Researcher: A loop asparagine, hydrogen-bonded to the binder, marks this site on a lipocalin family protein from Hymenobacter sp. AT01-02.

The target sequence is: MNRLYSFALLYISVGLLSCNKDGIKPNQLEGHWQFESGTYQLTTPNGSLQTADTLSGDLGIEKESIKFYSRPPYGPTYYEYKYKRDGKLVTLESQPSTTRTMEIKELTSNRLVAHFEYISGAFVNVYDTVYKR

The starting 81-residue minibinder is: EEEEEELEKQLRIFLALVLDGDFDEIEDEAIRLMKSLSLKSAQRALNRFVKRAKKSKSPEKQKRAVQPGQIYHKHVAAKEQ

Co-folded model of the target and the binder:
């Protein structure tokens, strides 16, 4: 008689403990990421300038592409690049003369800290950003 | 080609005014000019501007001066689409 109640309690407990928030795994990159804060640095042959007033928007990360949403009024709704992930390094498909990368500094179920780098000739653009979901 | 040189000259003038004036009113013209120029011409103007901004030694002017570079990067990204 007590064995039936024990099974029912076990099923209920397992169900409650197995429920992850939205089914998002800690190392899952895919999702919609809300921009929280960041910095931008521009480096040219003549020096570097930086600001905490970035023009960064949200990210829409899919299996094979990343959408970089623009903050109005600066351009279209988003720019989109195909990407490949190798651990913490995300390489974006770009023109042969340029390099676009995103290094994952922190990735949890609800937080992304990223180091974005765009290199074109002698110009280096760096964003260090924090996102939530 | 002669139109390109005139546009680059105008961009250099507007970028110089960013350090001394209201960037919001000049930004729209700088954006339009950067979109009209080749990548090389826009980078040349921006590189000269960075040198001028570094000489200012004013943290506030240097913070404001980085925004043309950020806008330029966004427009390059748009062209890559």
């Amino acid at each position: 008689m007590n064995r039936l109640y024990s099974f029912a309690l076990l099923y209920i407990s397992v169900g409650l403990l197995s429920c992850n928030k939205d089914g998002i795994k800690p190392n899952q990159l895919e999702g919609h990421w809300q921009f929280e804060s960041g910095t931008y640095q521009l480096t040219t042959p003549n020096g570097s300038l930086q600001t905490a007033d970035t023009l960064s928007g949200d990210l829409g990360i899919e299996k094979e592409s990343i959408k970089f949403y623009s903050r109005p009024p600066y351009g279209p709704t988003y720019y989109e690049y195909k990407y490949k992930r190798d651990g913490k390094l995300v390489t974006l498909e770009s023109q042969p003369s340029t390099t676009r990368t995103m290094e994952i500094k922190e990735l949890t179920s609800n937080r992304l800290v990223a180091h974005f780098e765009y290199i074109s000739g002698a110009f280096v653009n760096v964003y260090d950003t924090v996102y939530k979901r | 080609e002669e139109e390109e040189e005139e546009l680059e000259k105008q961009l250099r003038i507007f970028l110089a005014l960013v350090l001394d004036g209201d960037f919001d009113e000049i930004e729209d013209e700088a954006i339009r000019l950067m979109k009209s120029l080749s990548l090389k011409s826009a980078q040349r103007a921006l590189n000269r501007f960075v040198k001028r901004a570094k000489k200012s030694k004013s943290p506030e002017k240097q913070k404001r001066a980085v925004q043309p570079g950020q806008i330029y990067h966004k427009h390059v990204a748009a062209k890559e689409q």

How do they meet?

Modeller: Mainly through binder helices 3 and 4. All structures and binding effects here are computed predictions, not measurements. Residues belong to the binder unless I mark them as the target's.

Researcher: What do K74M, V76Y and E80F do in helix 4?

Modeller: Predicted affinity is about unchanged, so the start remains the incumbent, our best design so far. F80 loses the salt bridge to target R100 and Y76 leaves target Y118, while M74 adds packing against target S70 and Y79. Gains and losses may cancel.

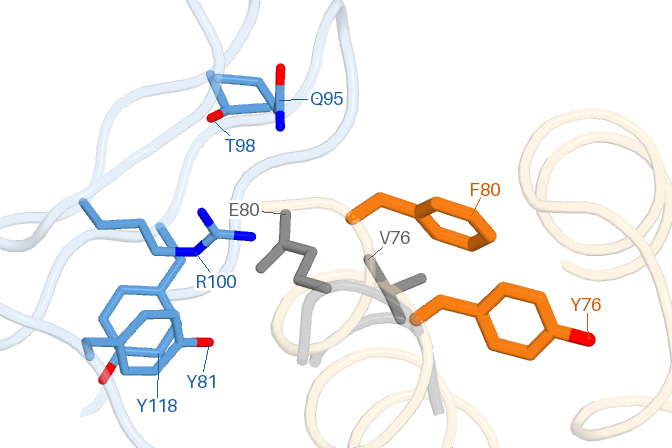
E80F and V76Y near target Y81, R100 and Y118, with old side chains gray, new ones orange and target residues blue. Dashes in these pictures mark polar contacts in a single prediction; some don't hold up in repeat predictions, and the text doesn't count them.

Researcher: And N47W, in helix 3?

Modeller: Predicted affinity decreases sharply. N47 hydrogen-bonds to target T44 and N46, whereas the mutant cannot be placed reliably. Tryptophan probably cannot reproduce that compact polar fit.

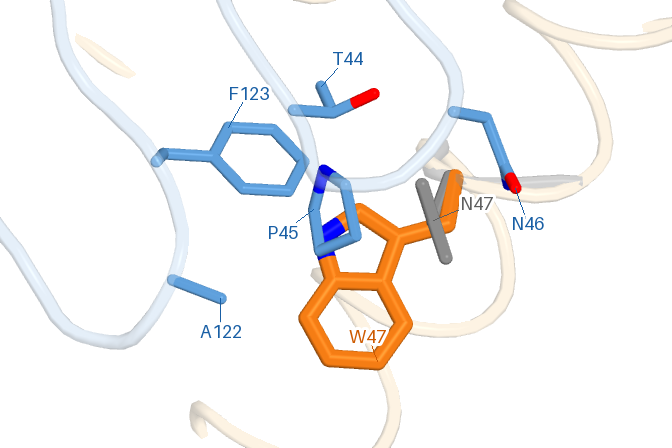
N47W beside target T44, N46 and F123.

Researcher: What about R48Y with A78L?

Modeller: Predicted affinity increases, and both substitutions carry forward. Position 48 still only grazes target N46, and position 78 still rests against target Y79. Leucine may cover that ring better, but neither substitution is tested alone.

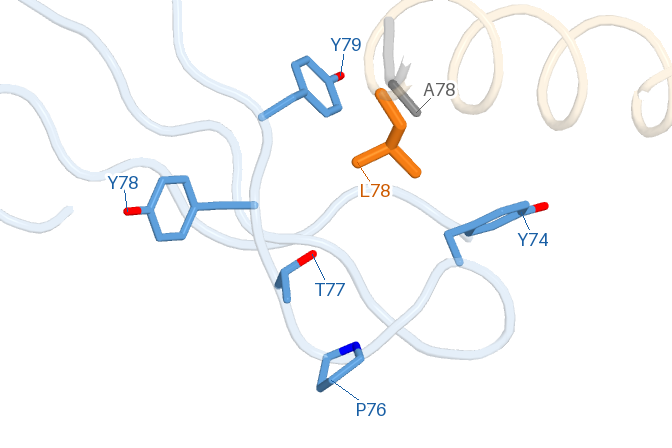
A78L near target Y78 and Y79.

Researcher: How do Q43M and K54T fare in helix 3?

Modeller: They bring a large decrease in predicted affinity. M43 keeps contact with target F123 but loses glutamine's hydrogen bond to target S120. T54 retains target L49 and adds target G47. The lost bond may matter, though either substitution could be responsible.

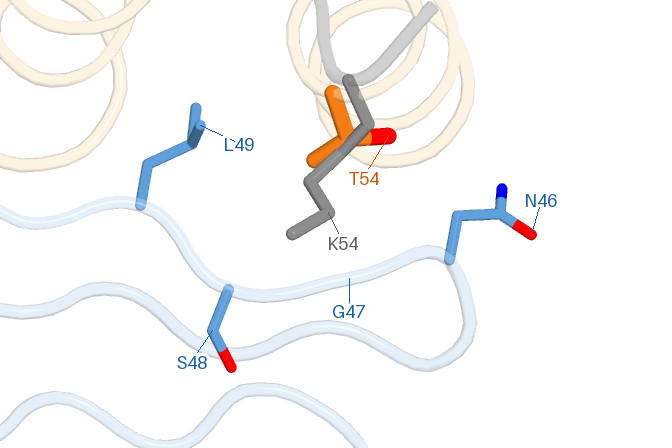
K54T beside target G47 and L49.

Researcher: And V50T with A53W?

Modeller: Predicted affinity decreases steeply, with no dependable bound arrangement. V50 nestles against target T44, N46, G47 and L49, and A53 skims that leucine. Burying a hydroxyl, adding a bulky ring, or both could spoil the fit.

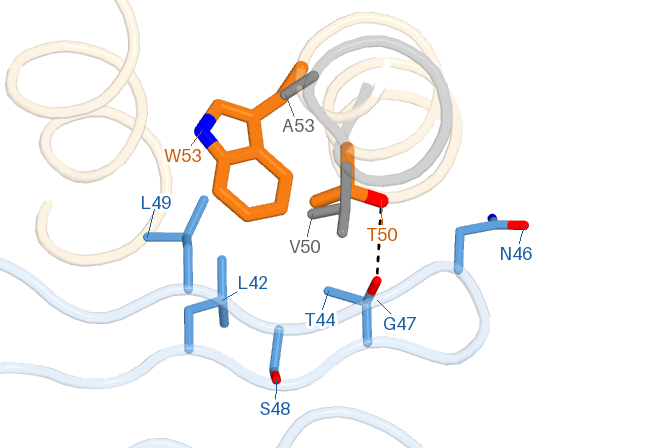
V50T and A53W near target T44, G47 and L49.

Researcher: What does K74R do?

Modeller: It increases predicted affinity and joins the incumbent. Lysine lies against target L55 and hydrogen-bonds to target S56. Arginine instead bonds to target S70, T77 and the backbone of target Y74. Its broad guanidinium group seems suited to bridging these polar partners.

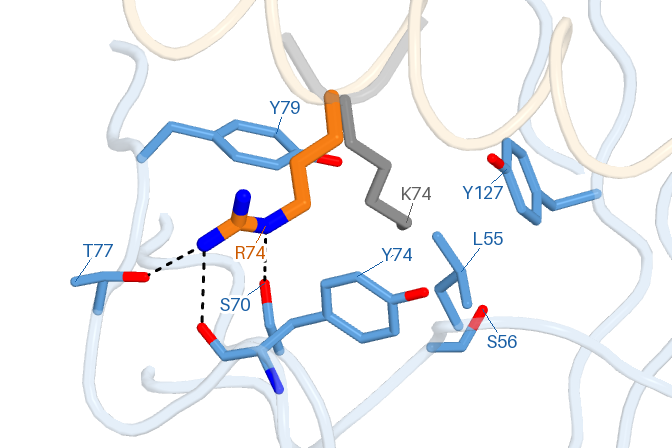
K74R among target L55, S70, Y74 and T77.

Researcher: What about K63R and A65G in helix 4?

Modeller: Predicted affinity decreases. Both positions remain marginal contacts, near target T51 and L49 respectively, while Q62 loses its packing with target L49. Glycine may also loosen the helix.

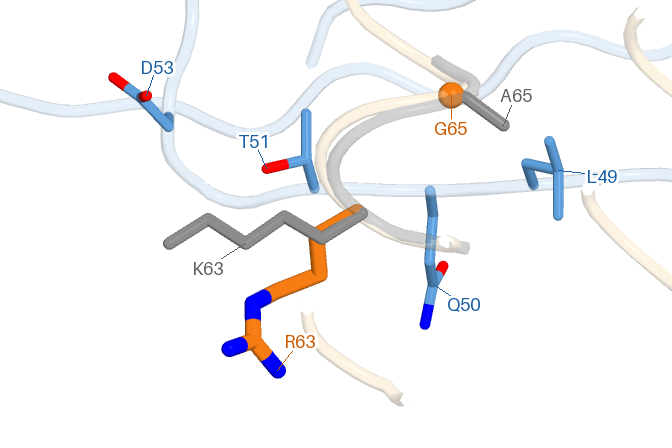
K63R and A65G near target L49, Q50 and T51.

Researcher: And D22P, E27M and V66A together?

Modeller: Predicted affinity increases, making this mutant the incumbent. Positions 22 and 27 have no lasting target contact before or after. A66 keeps target Y40 and T51 but releases target L49, which A53 now meets. A smaller side chain may let the helices settle, though its contribution is not isolated.

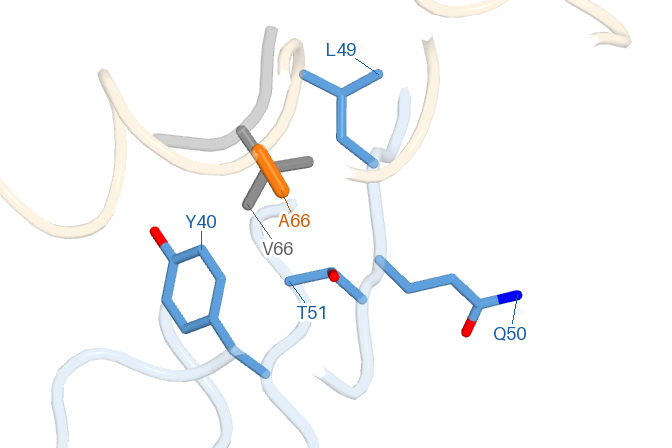
V66A beside target Y40, L49 and T51.

Researcher: What follows from A65L with A66F?

Modeller: A large decrease in predicted affinity. L65 loses alanine's contact with target L49, and F66 leaves target Y40 to lie along target L49, Q50 and T51. This stretch of helix probably sits too close to the strands for such bulk.

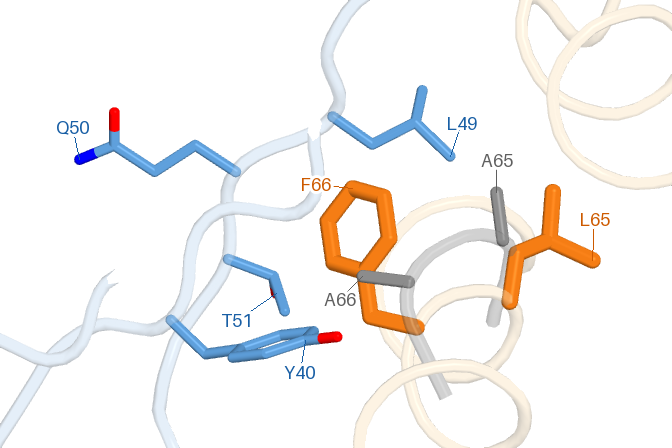
A66F and A65L near target Y40, L49 and T51.

Researcher: How about F23T and Q62M?

Modeller: Predicted affinity decreases. Q62 only brushes target Q50, while M62 settles against target L49, but A65 loses that leucine. Position 23, in helix 2, stays off the target, so any effect there is presumably through the binder's fold.

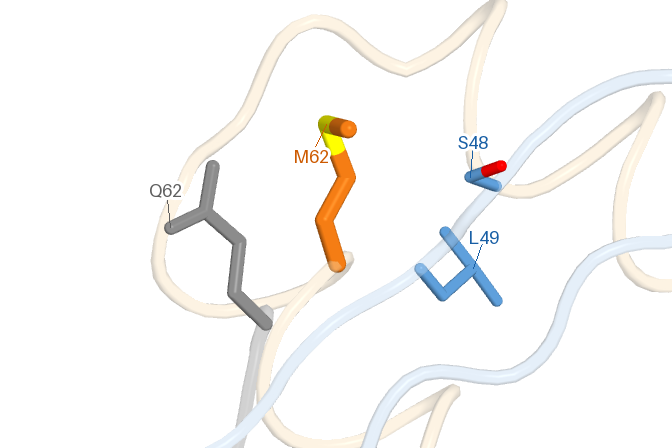
Q62M beside target S48 and L49.

Researcher: And Q43M, K51Y and L78H?

Modeller: This mutant decreases predicted affinity. Y51 contacts target N46 as lysine does, and H78 gains packing with target Y78 and Y79. However, M43 gives up the hydrogen bond to the backbone of target S120. Both mutants containing Q43M suggest, without isolating it, a preference for polarity there.

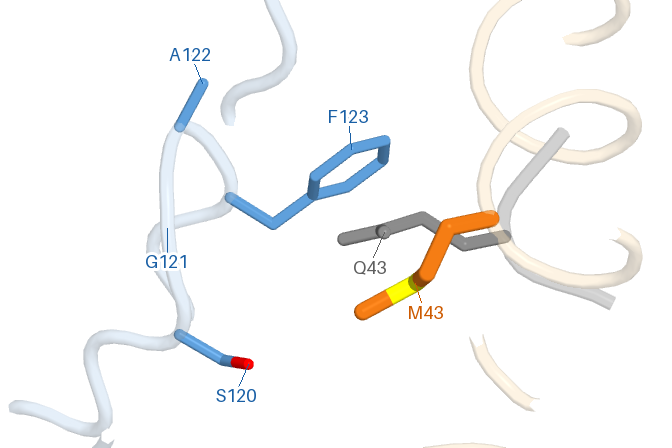
Q43M near target S120 and F123.

Researcher: What happens with F49T, K63S and Q70V?

Modeller: Predicted affinity decreases. V70 preserves packing with target Y40, T54 and L55, but cannot replace glutamine's hydrogen bonds to target Y127 and the backbone of target D53 and L55. That plausibly outweighs the new bond from S63 to target T51. T49 loses only a glancing contact with target L49.

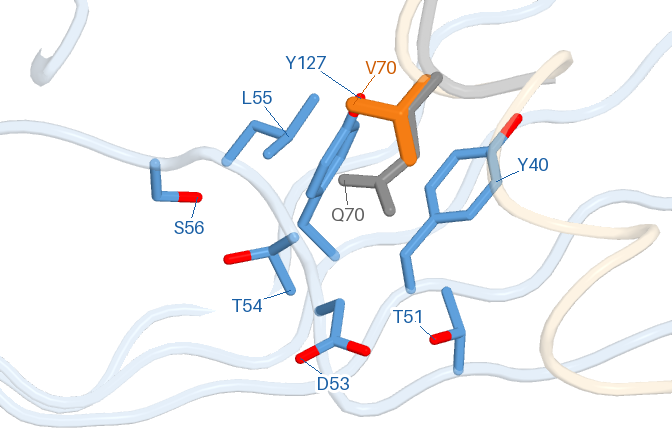
Q70V among target Y40, D53, L55 and Y127.

Researcher: And Q43E, L46V and Y72F?

Modeller: Predicted affinity increases, and all three are kept. Each position still presses against target F123, while the backbone hydrogen bond from position 43 moves from target S120 to A122. Together they may fit around the ring better while preserving a polar anchor.

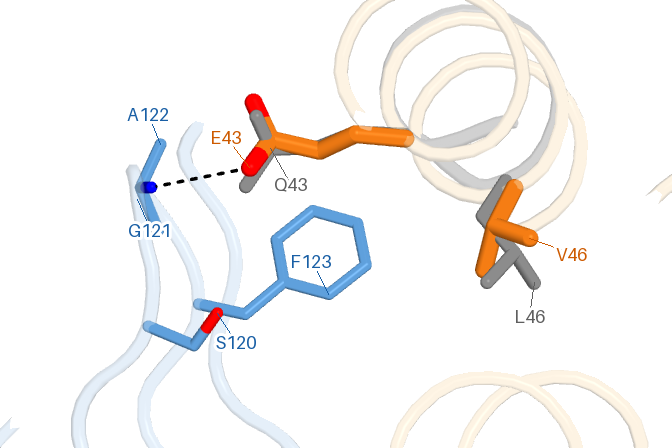
Q43E and L46V near target S120, A122 and F123.

Researcher: What does A77I do alone?

Modeller: It decreases predicted affinity. Either side chain touches target Y79, but with isoleucine, nearby E80 loses its packing with target Y81 and its bond to the backbone of target Q95. The branched side chain probably nudges the end of helix 4 aside.

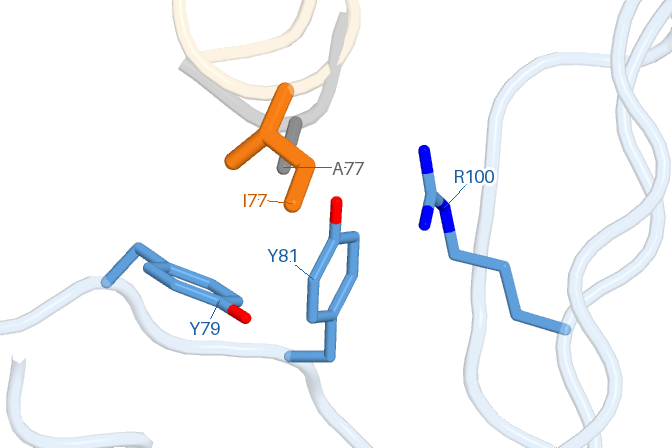
A77I beside target Y79, Y81 and R100.

Researcher: What if A77I comes with K54F and K63Q?

Modeller: Predicted affinity decreases greatly, and the mutant's placement is too uncertain to read contacts. Phenylalanine's side chain cannot supply the hydrogen bond K54 makes to the backbone of target N46, which may compound the cost of I77.

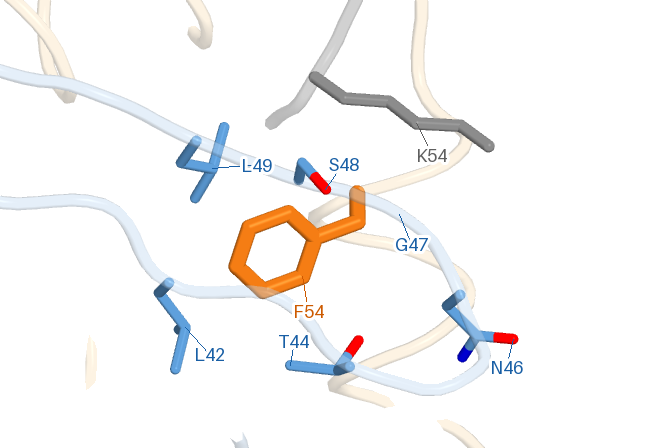
K54F, laid onto the earlier design's pose, near target N46, S48 and L49.

Researcher: And F23T, K54F and A77I?

Modeller: Again, predicted affinity decreases sharply. F54 trades the bond to target N46 for packing with target S48, and N47 loses its backbone bond to target N46. I77 spreads across target Y79, Y81 and Y118, while T23 stays clear. Extra hydrophobic contact apparently fails to compensate.

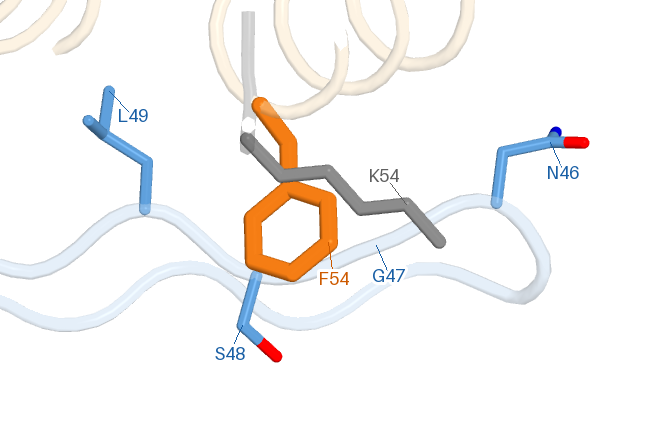
K54F beside target N46 and S48.

Researcher: What about K63Q, Q67K and A77I?

Modeller: Predicted affinity decreases. Q63 gains a hydrogen bond to target D53, and K67 exchanges a bond to that residue's backbone for a salt bridge. Yet E80 again loses packing with target Y81, so the penalty of I77 may persist.

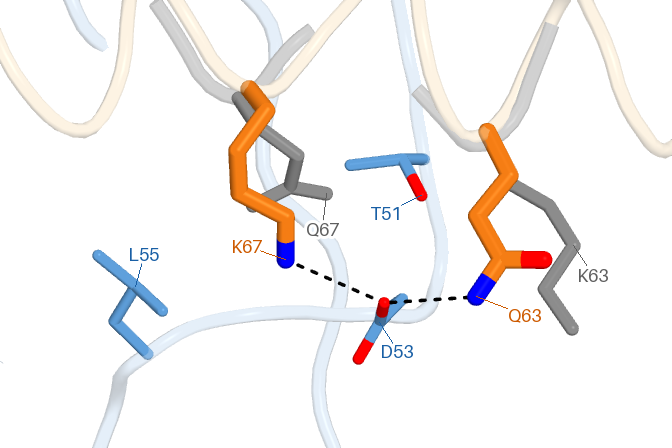
Q67K and K63Q near target T51 and D53.

Researcher: And D24Q, in helix 2?

Modeller: Predicted affinity holds roughly steady, and the incumbent stays. D24 has no persistent target contact, and Q24 merely skims target P73 and Y74, probably too lightly to matter.

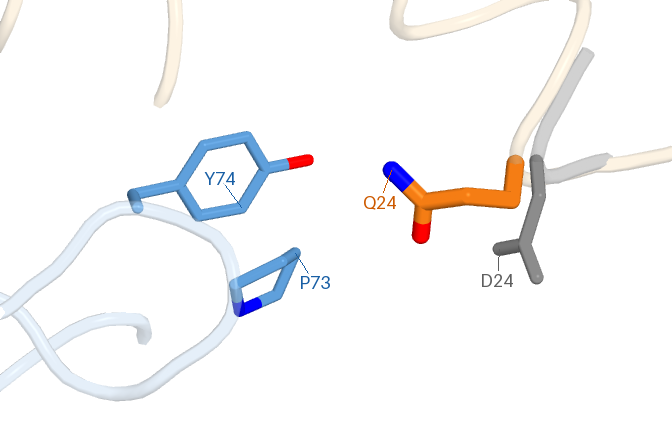
D24Q near target P73 and Y74.

Researcher: Which design is best overall?

Modeller: The one carrying D22P, E27M, Q43E, L46V, R48Y, V66A, Y72F, K74R and A78L. Its predicted affinity is far above the start's, and its interface is confidently modelled.

Its sequence is: EEEEEELEKQLRIFLALVLDGPFDEIMDEAIRLMKSLSLKSAERAVNYFVKRAKKSKSPEKQKRAAQPGQIFHRHVALKEQ

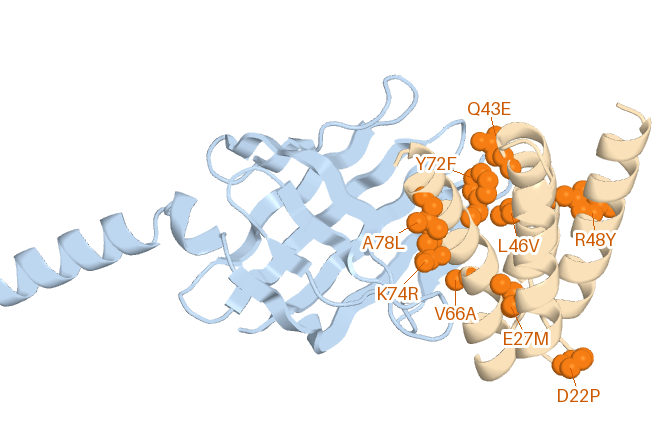
The final complex, with the target pale blue, the binder pale orange and side chains differing from the start as orange spheres.

Researcher: So what does this target want from a binder?

Modeller: The predictions favor polar anchors with compact packing between them. On helix 3, that means N47 and K54 bonding around target N46, V50 against target G47 and L49, and a hydrogen-bonding residue such as glutamate at 43. E43, V46 and F72 gather around target F123.

On helix 4, they favor Q70 bonding to the backbone of target D53 and L55, R74 reaching target S70 and Y74, and alanines at 65, 66 and 77 facing target L49, Y40 and Y79 respectively. E80 pairs with target R100, although one mutant loses that bridge without a net cost.

They disfavor tryptophan at 47 and isoleucine at 77. Less certainly, because those substitutions come in groups, they also disfavor bulk at 53, 65 and 66, and hydrophobic replacements for the hydrogen-bonding side chains at 43, 54 and 70.